Client: One lysine sits at the heart of this site, and much of the binder gathers around it. The target is UPF0235 protein CL676_08670, a bacterial protein, and the binder is a nanobody. Residue numbers simply count along each chain.
Target sequence: MKKVKVQVKPNSKHESVELGPSGEYLVRVNAPPVEGKANERVQALLAKHFGVAKSRVRLKTGGKSKLKIFEIDLE
Starting binder sequence: QVQLQESGGGLVQPGGSLRLSCAASGSTISSDDIGWYRQAPGKQREPVAISESTGTLLYAEPVKGRFTISRDNAQNKVYLQMNSLKPEDTAVYYCWLQYRDGESNSWGQGTQVTVSS

Computed backbone of the complex, before any changes:
Amino acid sequence: MKKVKVQVKPNSKHESVELGPSGEYLVRVNAPPVEGKANERVQALLAKHFGVAKSRVRLKTGGKSKLKIFEIDLE
Amino acid sequence: QVQLQESGGGLVQPGGSLRLSCAASGSTISSDDIGWYRQAPGKQREPVAISESTGTLLYAEPVKGRFTISRDNAQNKVYLQMNSLKPEDTAVYYCWLQYRDGESNSWGQGTQVTVSS
Repeated sequence: MKKVKVQVKPNSKHESVELGPSGEYLVRVNAPPVEGKANERVQALLAKHFGVAKSRVRLKTGGKSKLKIFEIDLE
Repeated sequence: QVQLQESGGGLVQPGGSLRLSCAASGSTISSDDIGWYRQAPGKQREPVAISESTGTLLYAEPVKGRFTISRDNAQNKVYLQMNSLKPEDTAVYYCWLQYRDGESNSWGQGTQVTVSS
């Protein structure tokens, strides 16, 4: 189980996953800041970034904030 | 089951171009996400370019503007056009497919790309 800190930038034209200088990921999504939608797209992008199934990526904290913690099962 | 076979790898000088092909067999790919990952010596496998079934194209930042992914659903193939190649692009490149449920993946055997003078 890997925990990653993620800063989410919603409503982005270009989607990306980038590791920032402080060790946090910056994830840009083309999804509205309605928490369920942006969170779902972040899950999908992180899954592809780490090469795992979507169900192995889970939001653990920060559901209402733009700074979130996701757990990733890298098995 | 989808089986994936890559081709088009090789040795190229910096600044050169290569085009990778991935032939899928066993099922059509039109409803699936398909793309390319790479693994350099001593590093973890990383995404390069992905064509989602929705039409969305995802590129890793180091390759954006230099690599172009395209898919041909009629021929059951995906391609990666690699331009302006750099030594840091040296890796084994793997074709990858994720079924529409987001849970099952298929991987090719890989093709070596070496960028060196």
Which lysine is it, and what holds it?

Consultant: It is the target's Lys48. In the starting model, binder Asp33 (CDR1) and Glu52 (CDR2) form salt bridges with it, Ile50 (CDR2) and Trp96 (CDR3) pack against it, and the Tyr37 side chain hydrogen-bonds to its backbone. Glu52 also reaches target Arg41, and Leu58 (CDR2) packs on target Leu45. In CDR3, Gly102 pairs backbone to backbone with target Lys54, while the Glu103 side chain hydrogen-bonds to Ser55. Structures and binding changes alike are computed, not measured: a structure prediction model rates each variant's interface.

Client: Start in CDR3. Categorise Gly102Tyr + Asn105Gly: affinity-enhancing, affinity-reducing, or affinity-neutral.

Consultant: Affinity-reducing, by prediction, so the parent sequence stays. Gly102 pairs with the backbone of target Lys54, and Asn105 lightly touches Gly51. The mutant has no reliably modelled placement, hence no new contacts to read. A bulky tyrosine may not suit the close backbone pairing at 102, but the two replacements can't be separated.

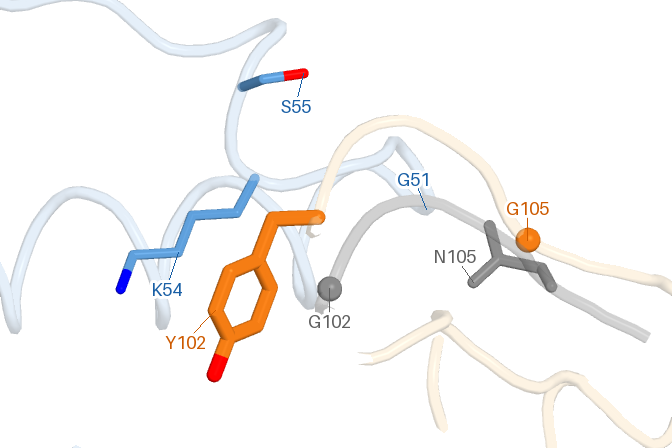
Gly102Tyr + Asn105Gly beside target Gly51, Lys54 and Ser55, with the old side chains gray, the new ones orange and the target's residues blue. Each close-up shows one of several predicted models, with close polar atoms joined by dashes; some don't hold up in repeat predictions, and the text doesn't count them.

Client: Suppose Leu58Ile + Glu103Asp were introduced into the binder, one in CDR2 and one in CDR3. What would happen to its binding?

Consultant: It would probably weaken, the model predicts, and the parent sequence is kept. Leu58 leaves target Leu45, and Ile58 packs on Lys48 instead. Glu103 bonds to both the backbone and the side chain of Ser55; Asp103 keeps only the side-chain bond. Aspartate has the same charge but is shorter, which may explain the lost bond.

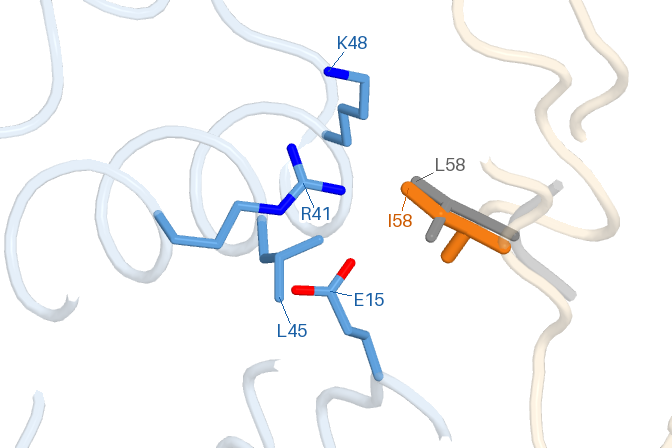
Leu58Ile beside target Glu15, Arg41, Leu45 and Lys48.

Client: Still in CDR3, how does Glu103Tyr + Asn105Tyr look for binding?

Consultant: Poor; binding is predicted to deteriorate sharply, and the parent sequence is unchanged. The replacements remove the Glu103 side chain that bonds to Ser55 and the Asn105 side chain that brushes Gly51. The model finds no dependable placement for the mutant. Two large aromatic rings may be too bulky here, though that is an inference.

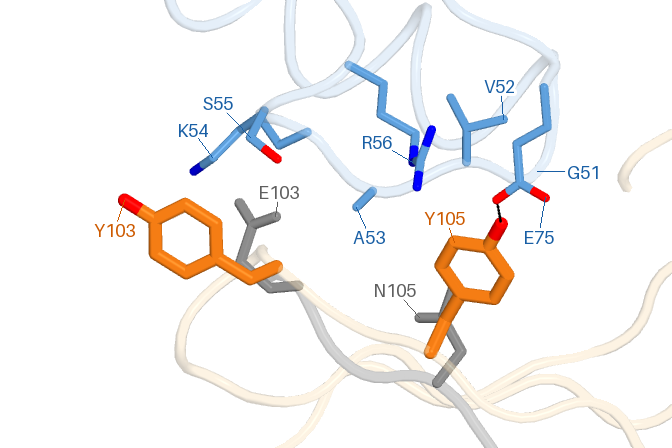
Glu103Tyr + Asn105Tyr beside target Gly51, Val52, Ala53, Lys54, Ser55, Arg56 and Glu75.

Client: Would Asp33Ser + Glu103Met, in CDR1 and CDR3, tighten or loosen the grip on the target?

Consultant: Neither, likely: predicted binding is about the same, and the mutant is not carried forward. The binder does settle differently, though. Asp33 loses its salt bridge with Lys48, and Ser33 merely grazes target Lys2. Met103 leaves Ser55 and packs on Lys5 and Ile69. Because the whole pose changes, this says little about either residue at the original site.

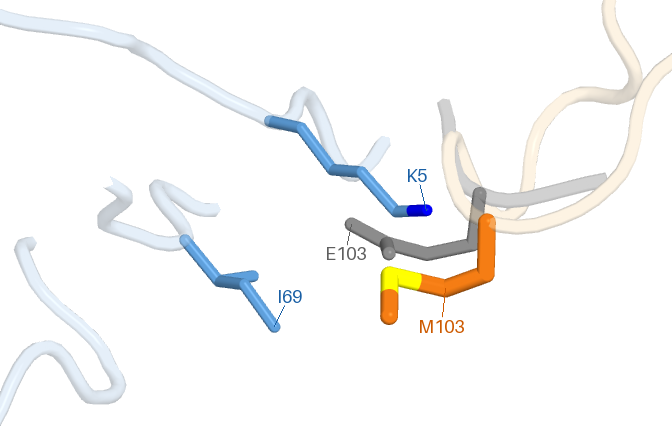
Glu103Met beside target Lys5 and Ile69, with the old binder laid onto the new pose.

Client: Categorise Glu52Leu + Trp96Phe, in CDR2 and CDR3: affinity-enhancing, affinity-reducing, or affinity-neutral.

Consultant: Affinity-neutral, as modelled, and the parent sequence stands. Again the pose differs. Glu52 gives up its salt bridges with Arg41 and Lys48, and Leu52 packs on target Phe50, a nonpolar match. Trp96 leaves Lys48, and Phe96 packs on Gly23. The contacts don't show why the two poses come out level.

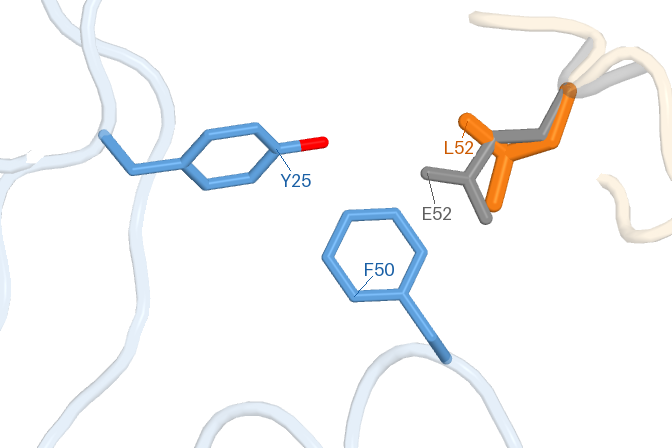
Glu52Leu beside target Tyr25 and Phe50, with the old binder laid onto the new pose.

Client: Suppose Gly102Glu + Glu103Met were introduced into CDR3. What would happen to binding?

Consultant: It would likely improve, by prediction, and this mutant becomes the parent sequence. Glu102 forms a salt bridge with target Lys54 and packs on it, while its backbone bonds to Ser55. Met103 trades Glu103's hydrogen bonds for packing on Ser55. Nearby, the Gln98 side chain now bonds to the backbone of Lys54, and Asn105 packs on Ala53. Glu61, in the framework, also moves away from target Glu18, a like charge. Opposite charges at 102 and Lys54 plausibly help, but the pair shares the credit.

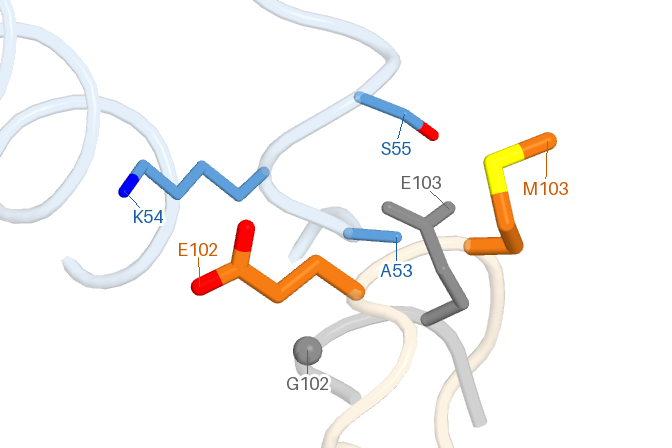
Gly102Glu + Glu103Met beside target Ala53, Lys54 and Ser55.

Client: From that parent, how does Gln98Gly + Met103Glu look, both in CDR3?

Consultant: Poor; binding is predicted to deteriorate, so the parent sequence remains. Gly98 has no side chain to bond to the Lys54 backbone and makes no steady contact. Glu103 regains a hydrogen bond to Ser55 in place of Met103's packing, but Asn105 loses its packing on Ala53. The contacts can't say which replacement costs more.

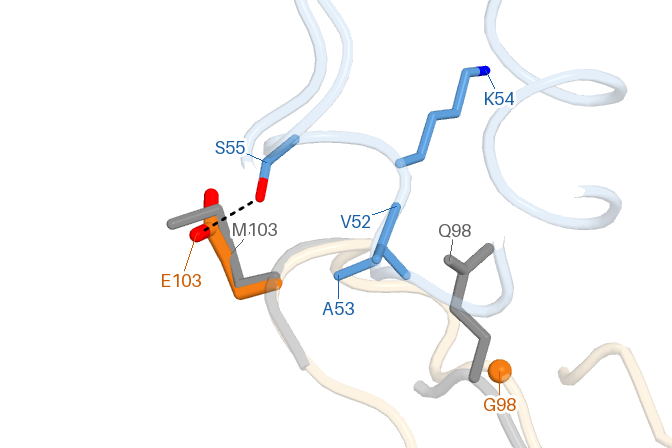
Gln98Gly + Met103Glu beside target Val52, Ala53, Lys54 and Ser55.

Client: Would Leu58Ile + Met103Glu tighten or loosen the grip?

Consultant: Loosen it, and by a large margin in the model; the parent sequence is retained. Leu58 packs on Leu45 and Lys48, whereas Ile58 only skims them and Arg41. Glu103 gains hydrogen bonds to Ser55 and packs on it and Ala53, yet that doesn't rescue the mutant. Gln98 loses its bond to Lys54. Binder Glu52 and Glu61 also end up near target Glu15 and Glu18, and this repulsion between like charges may contribute.

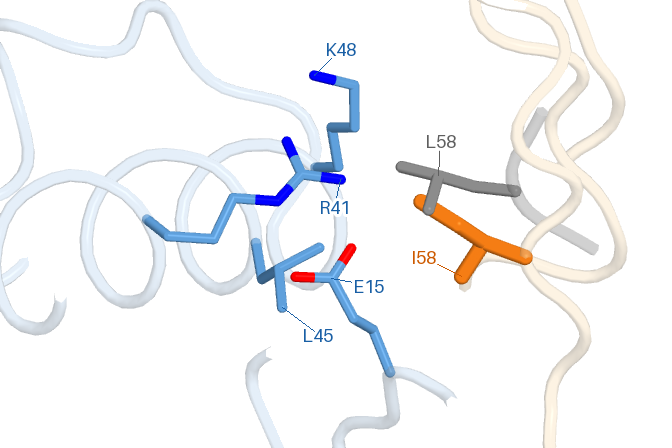
Leu58Ile beside target Glu15, Arg41, Leu45 and Lys48.

Client: Categorise Ile50Glu + Glu102Ser, in CDR2 and CDR3.

Consultant: Affinity-reducing, and strongly so by prediction. The parent sequence stays. Ile50 packs on Lys48, and Glu102 holds Lys54 by a salt bridge and Ser55 through its backbone. No trustworthy pose emerges for the mutant. An acid near Lys48 is not a charge mismatch, so simple charge matching doesn't account for the result.

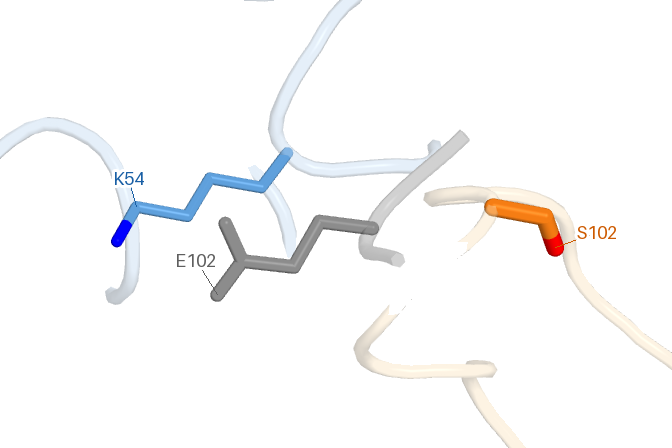
Glu102Ser beside target Lys54, with the variant laid onto the earlier design's pose.

Client: Suppose Gln98Gly + Glu102Gly were introduced into the parent. What would happen to its binding?

Consultant: It would likely improve, the model suggests, and this mutant is the new parent sequence. The Gln98 side-chain bond to Lys54 disappears, as does Glu102's salt bridge. What remains is backbone: Gly102 pairs with both Lys54 and Ser55. Small, side-chain-free glycine may favor that close pairing, though the two replacements are not isolated. Met103 stays in place.

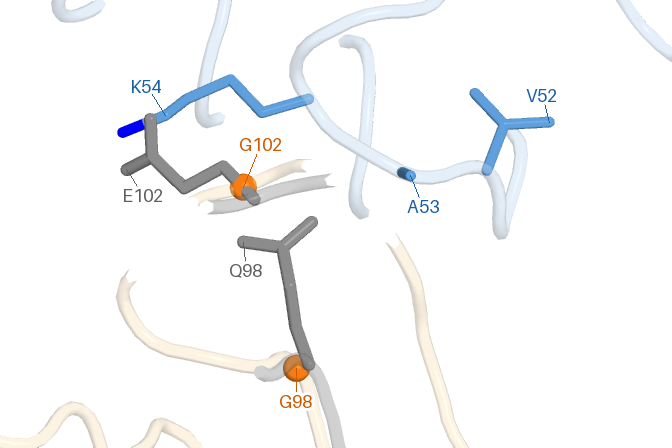
Gln98Gly + Glu102Gly beside target Val52, Ala53 and Lys54.

Client: How does Ile50Leu + Ser104Ile look for binding, in CDR2 and CDR3?

Consultant: Poor; predicted binding falls steeply, and the parent sequence holds. Ile50 packs on Lys48, and Ser104 just reaches Ala53. The mutant's placement is too uncertain to show what replaces those contacts. Leucine is close to isoleucine in size and polarity, so the larger change in character is at 104, where a small polar residue becomes a bulky nonpolar one. That may matter, but it isn't tested alone.

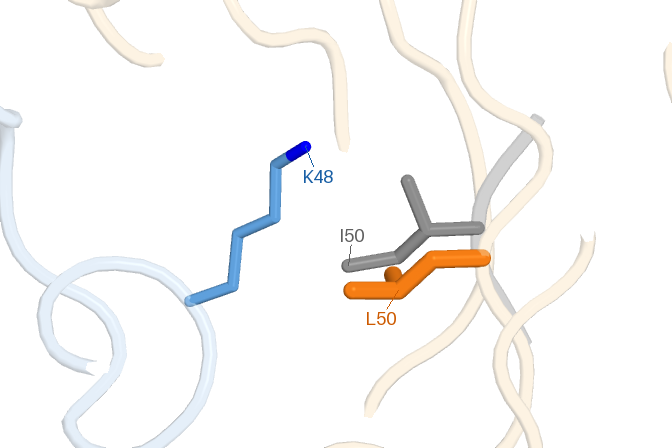
Ile50Leu beside target Lys48.

Client: Would Ile50Tyr + Glu52Tyr, both in CDR2, tighten or loosen the grip?

Consultant: Loosen it, with a large predicted loss, so the parent sequence carries on. Ile50 packs on Lys48; Glu52 packs there too and forms salt bridges with Lys48 and Arg41. Tyrosine can't supply Glu52's negative charge, a likely part of the cost. The model offers no firm pose for the pair.

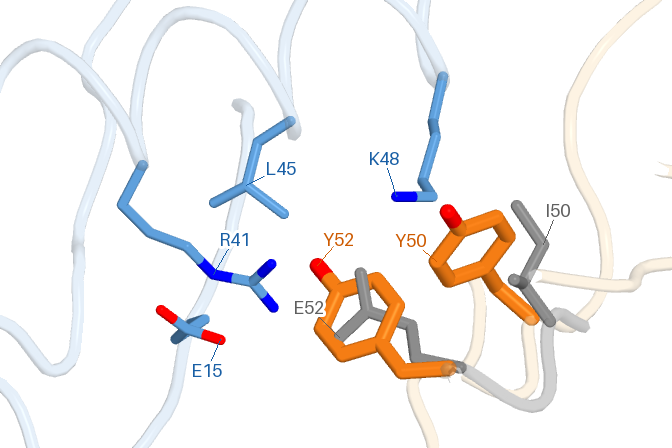
Ile50Tyr + Glu52Tyr beside target Glu15, Arg41, Leu45 and Lys48, with the variant laid onto the earlier design's pose.

Client: Categorise Ile50Glu + Thr56Lys, also in CDR2.

Consultant: Affinity-reducing, again strongly in the prediction, and the parent sequence is kept. Ile50 loses its packing role on Lys48. Thr56 only lightly meets target Glu15 and Arg41; a lysine there could attract the first and repel the second. With no confidently placed mutant, the contacts leave the cause open.

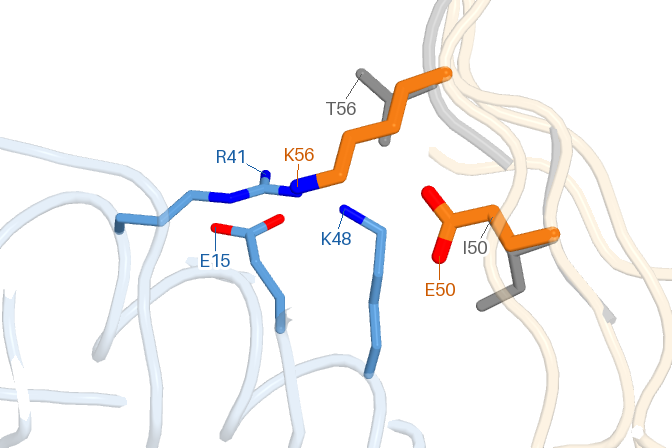
Ile50Glu + Thr56Lys beside target Glu15, Arg41 and Lys48, with the variant laid onto the earlier design's pose.

Client: Suppose Glu52Leu + Leu58Trp were introduced into CDR2. What would happen?

Consultant: Binding would probably weaken a great deal, as modelled, and the parent sequence stays. The pose shifts: Leu52 packs on target His49 and Phe50, and Trp58 packs on His49. The salt bridges to Arg41 and Lys48 are gone, as is Leu58's packing on Leu45. Losing the charge pairing probably hurts, but the new pose clouds the comparison.

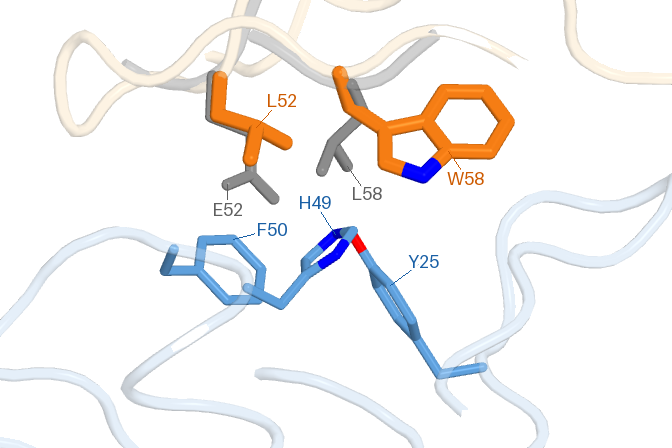
Glu52Leu + Leu58Trp beside target Tyr25, His49 and Phe50, with the old binder laid onto the new pose.

Client: How does Leu57Ile + Met103Glu look, in CDR2 and CDR3?

Consultant: Poor; binding is predicted to deteriorate markedly, leaving the parent sequence as it was. Residue 57 has no steady target contact before or after. Glu103 hydrogen-bonds to the backbone and side chain of Ser55 and still packs on it, but Asn105 loses Ala53. The visible changes lie around 103, so the cost may too; extra hydrogen bonds evidently don't guarantee a better prediction.

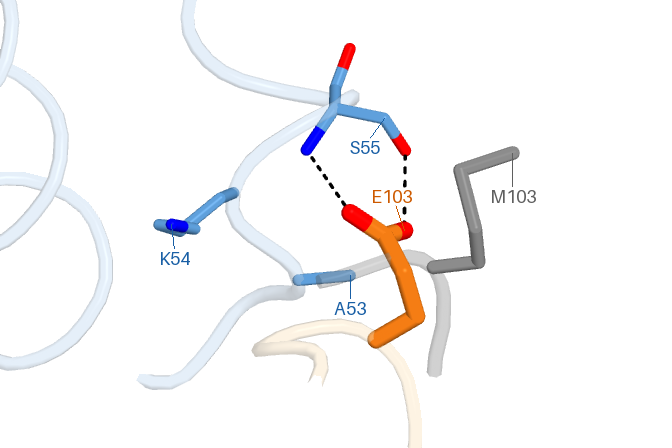
Met103Glu beside target Ala53, Lys54 and Ser55.

Client: Would Leu58Val + Asn105Leu, in CDR2 and CDR3, tighten or loosen the grip?

Consultant: Loosen it, by a wide predicted margin; the parent sequence is unchanged. Leu58 packs on Leu45, and Asn105 on Ala53. Valine is nonpolar but smaller, so it may fill the space against Leu45 less well. No reliable placement emerges, and the share owed to Asn105Leu is unknown.

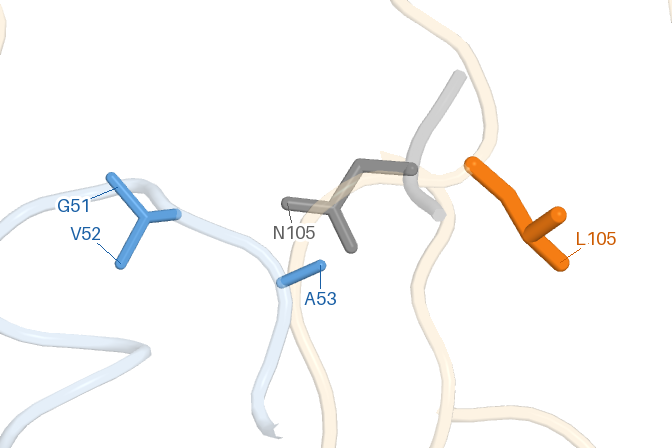
Asn105Leu beside target Gly51, Val52 and Ala53, with the variant laid onto the earlier design's pose.

Client: So which sequence is the overall best, and how does it compare with the start?

Consultant: It is the mutant made by Gln98Gly + Glu102Gly. Position 102 is back to its original glycine, so the net changes from the start are Gln98Gly and Glu103Met. Its predicted binding is far better than the start's, with moderate confidence in the modelled interface.
Final binder sequence: QVQLQESGGGLVQPGGSLRLSCAASGSTISSDDIGWYRQAPGKQREPVAISESTGTLLYAEPVKGRFTISRDNAQNKVYLQMNSLKPEDTAVYYCWLGYRDGMSNSWGQGTQVTVSS

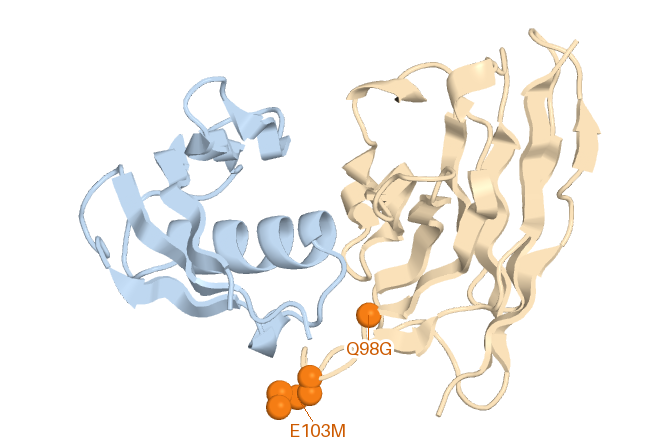
The whole final complex, with the target pale blue, the binder pale orange, and the side chains that differ from the start as orange spheres.

Client: What does this target want from a binder?

Consultant: The predictions favor surrounding Lys48 with both charge and packing: acids at 33 and 52, with Glu52 also reaching Arg41, and nonpolar Ile50 and aromatic Trp96 against the lysine. Every replacement tried at 50 comes with a large predicted loss, though always alongside another. Swaps at 33 and 52 never help; the two neutral results come from different poses. Leucine is the best choice seen at 58, facing Leu45: isoleucine, valine and tryptophan all appear in weaker mutants.

In CDR3, glycine at 102 suits backbone pairing with Lys54 and Ser55. Glutamate there also features in an improvement, so glycine is not the only option, but tyrosine and serine appear only in losses. Methionine at 103 is favored against Ser55, and returning to glutamate accompanies a loss each time. Glycine at 98 is tolerated, with its own effect unresolved. Asn105 is best left alone, since glycine, tyrosine and leucine all coincide with losses.

Tyr37, Pro47 and Trp107 support the model through contacts with Lys48, His49 and Gly51, but no replacement tests them. The things to avoid are giving up the acids around Lys48, adding bulk along 102 to 105, and judging a mutant by its number of hydrogen bonds. Whether any of these designs truly binds remains unknown.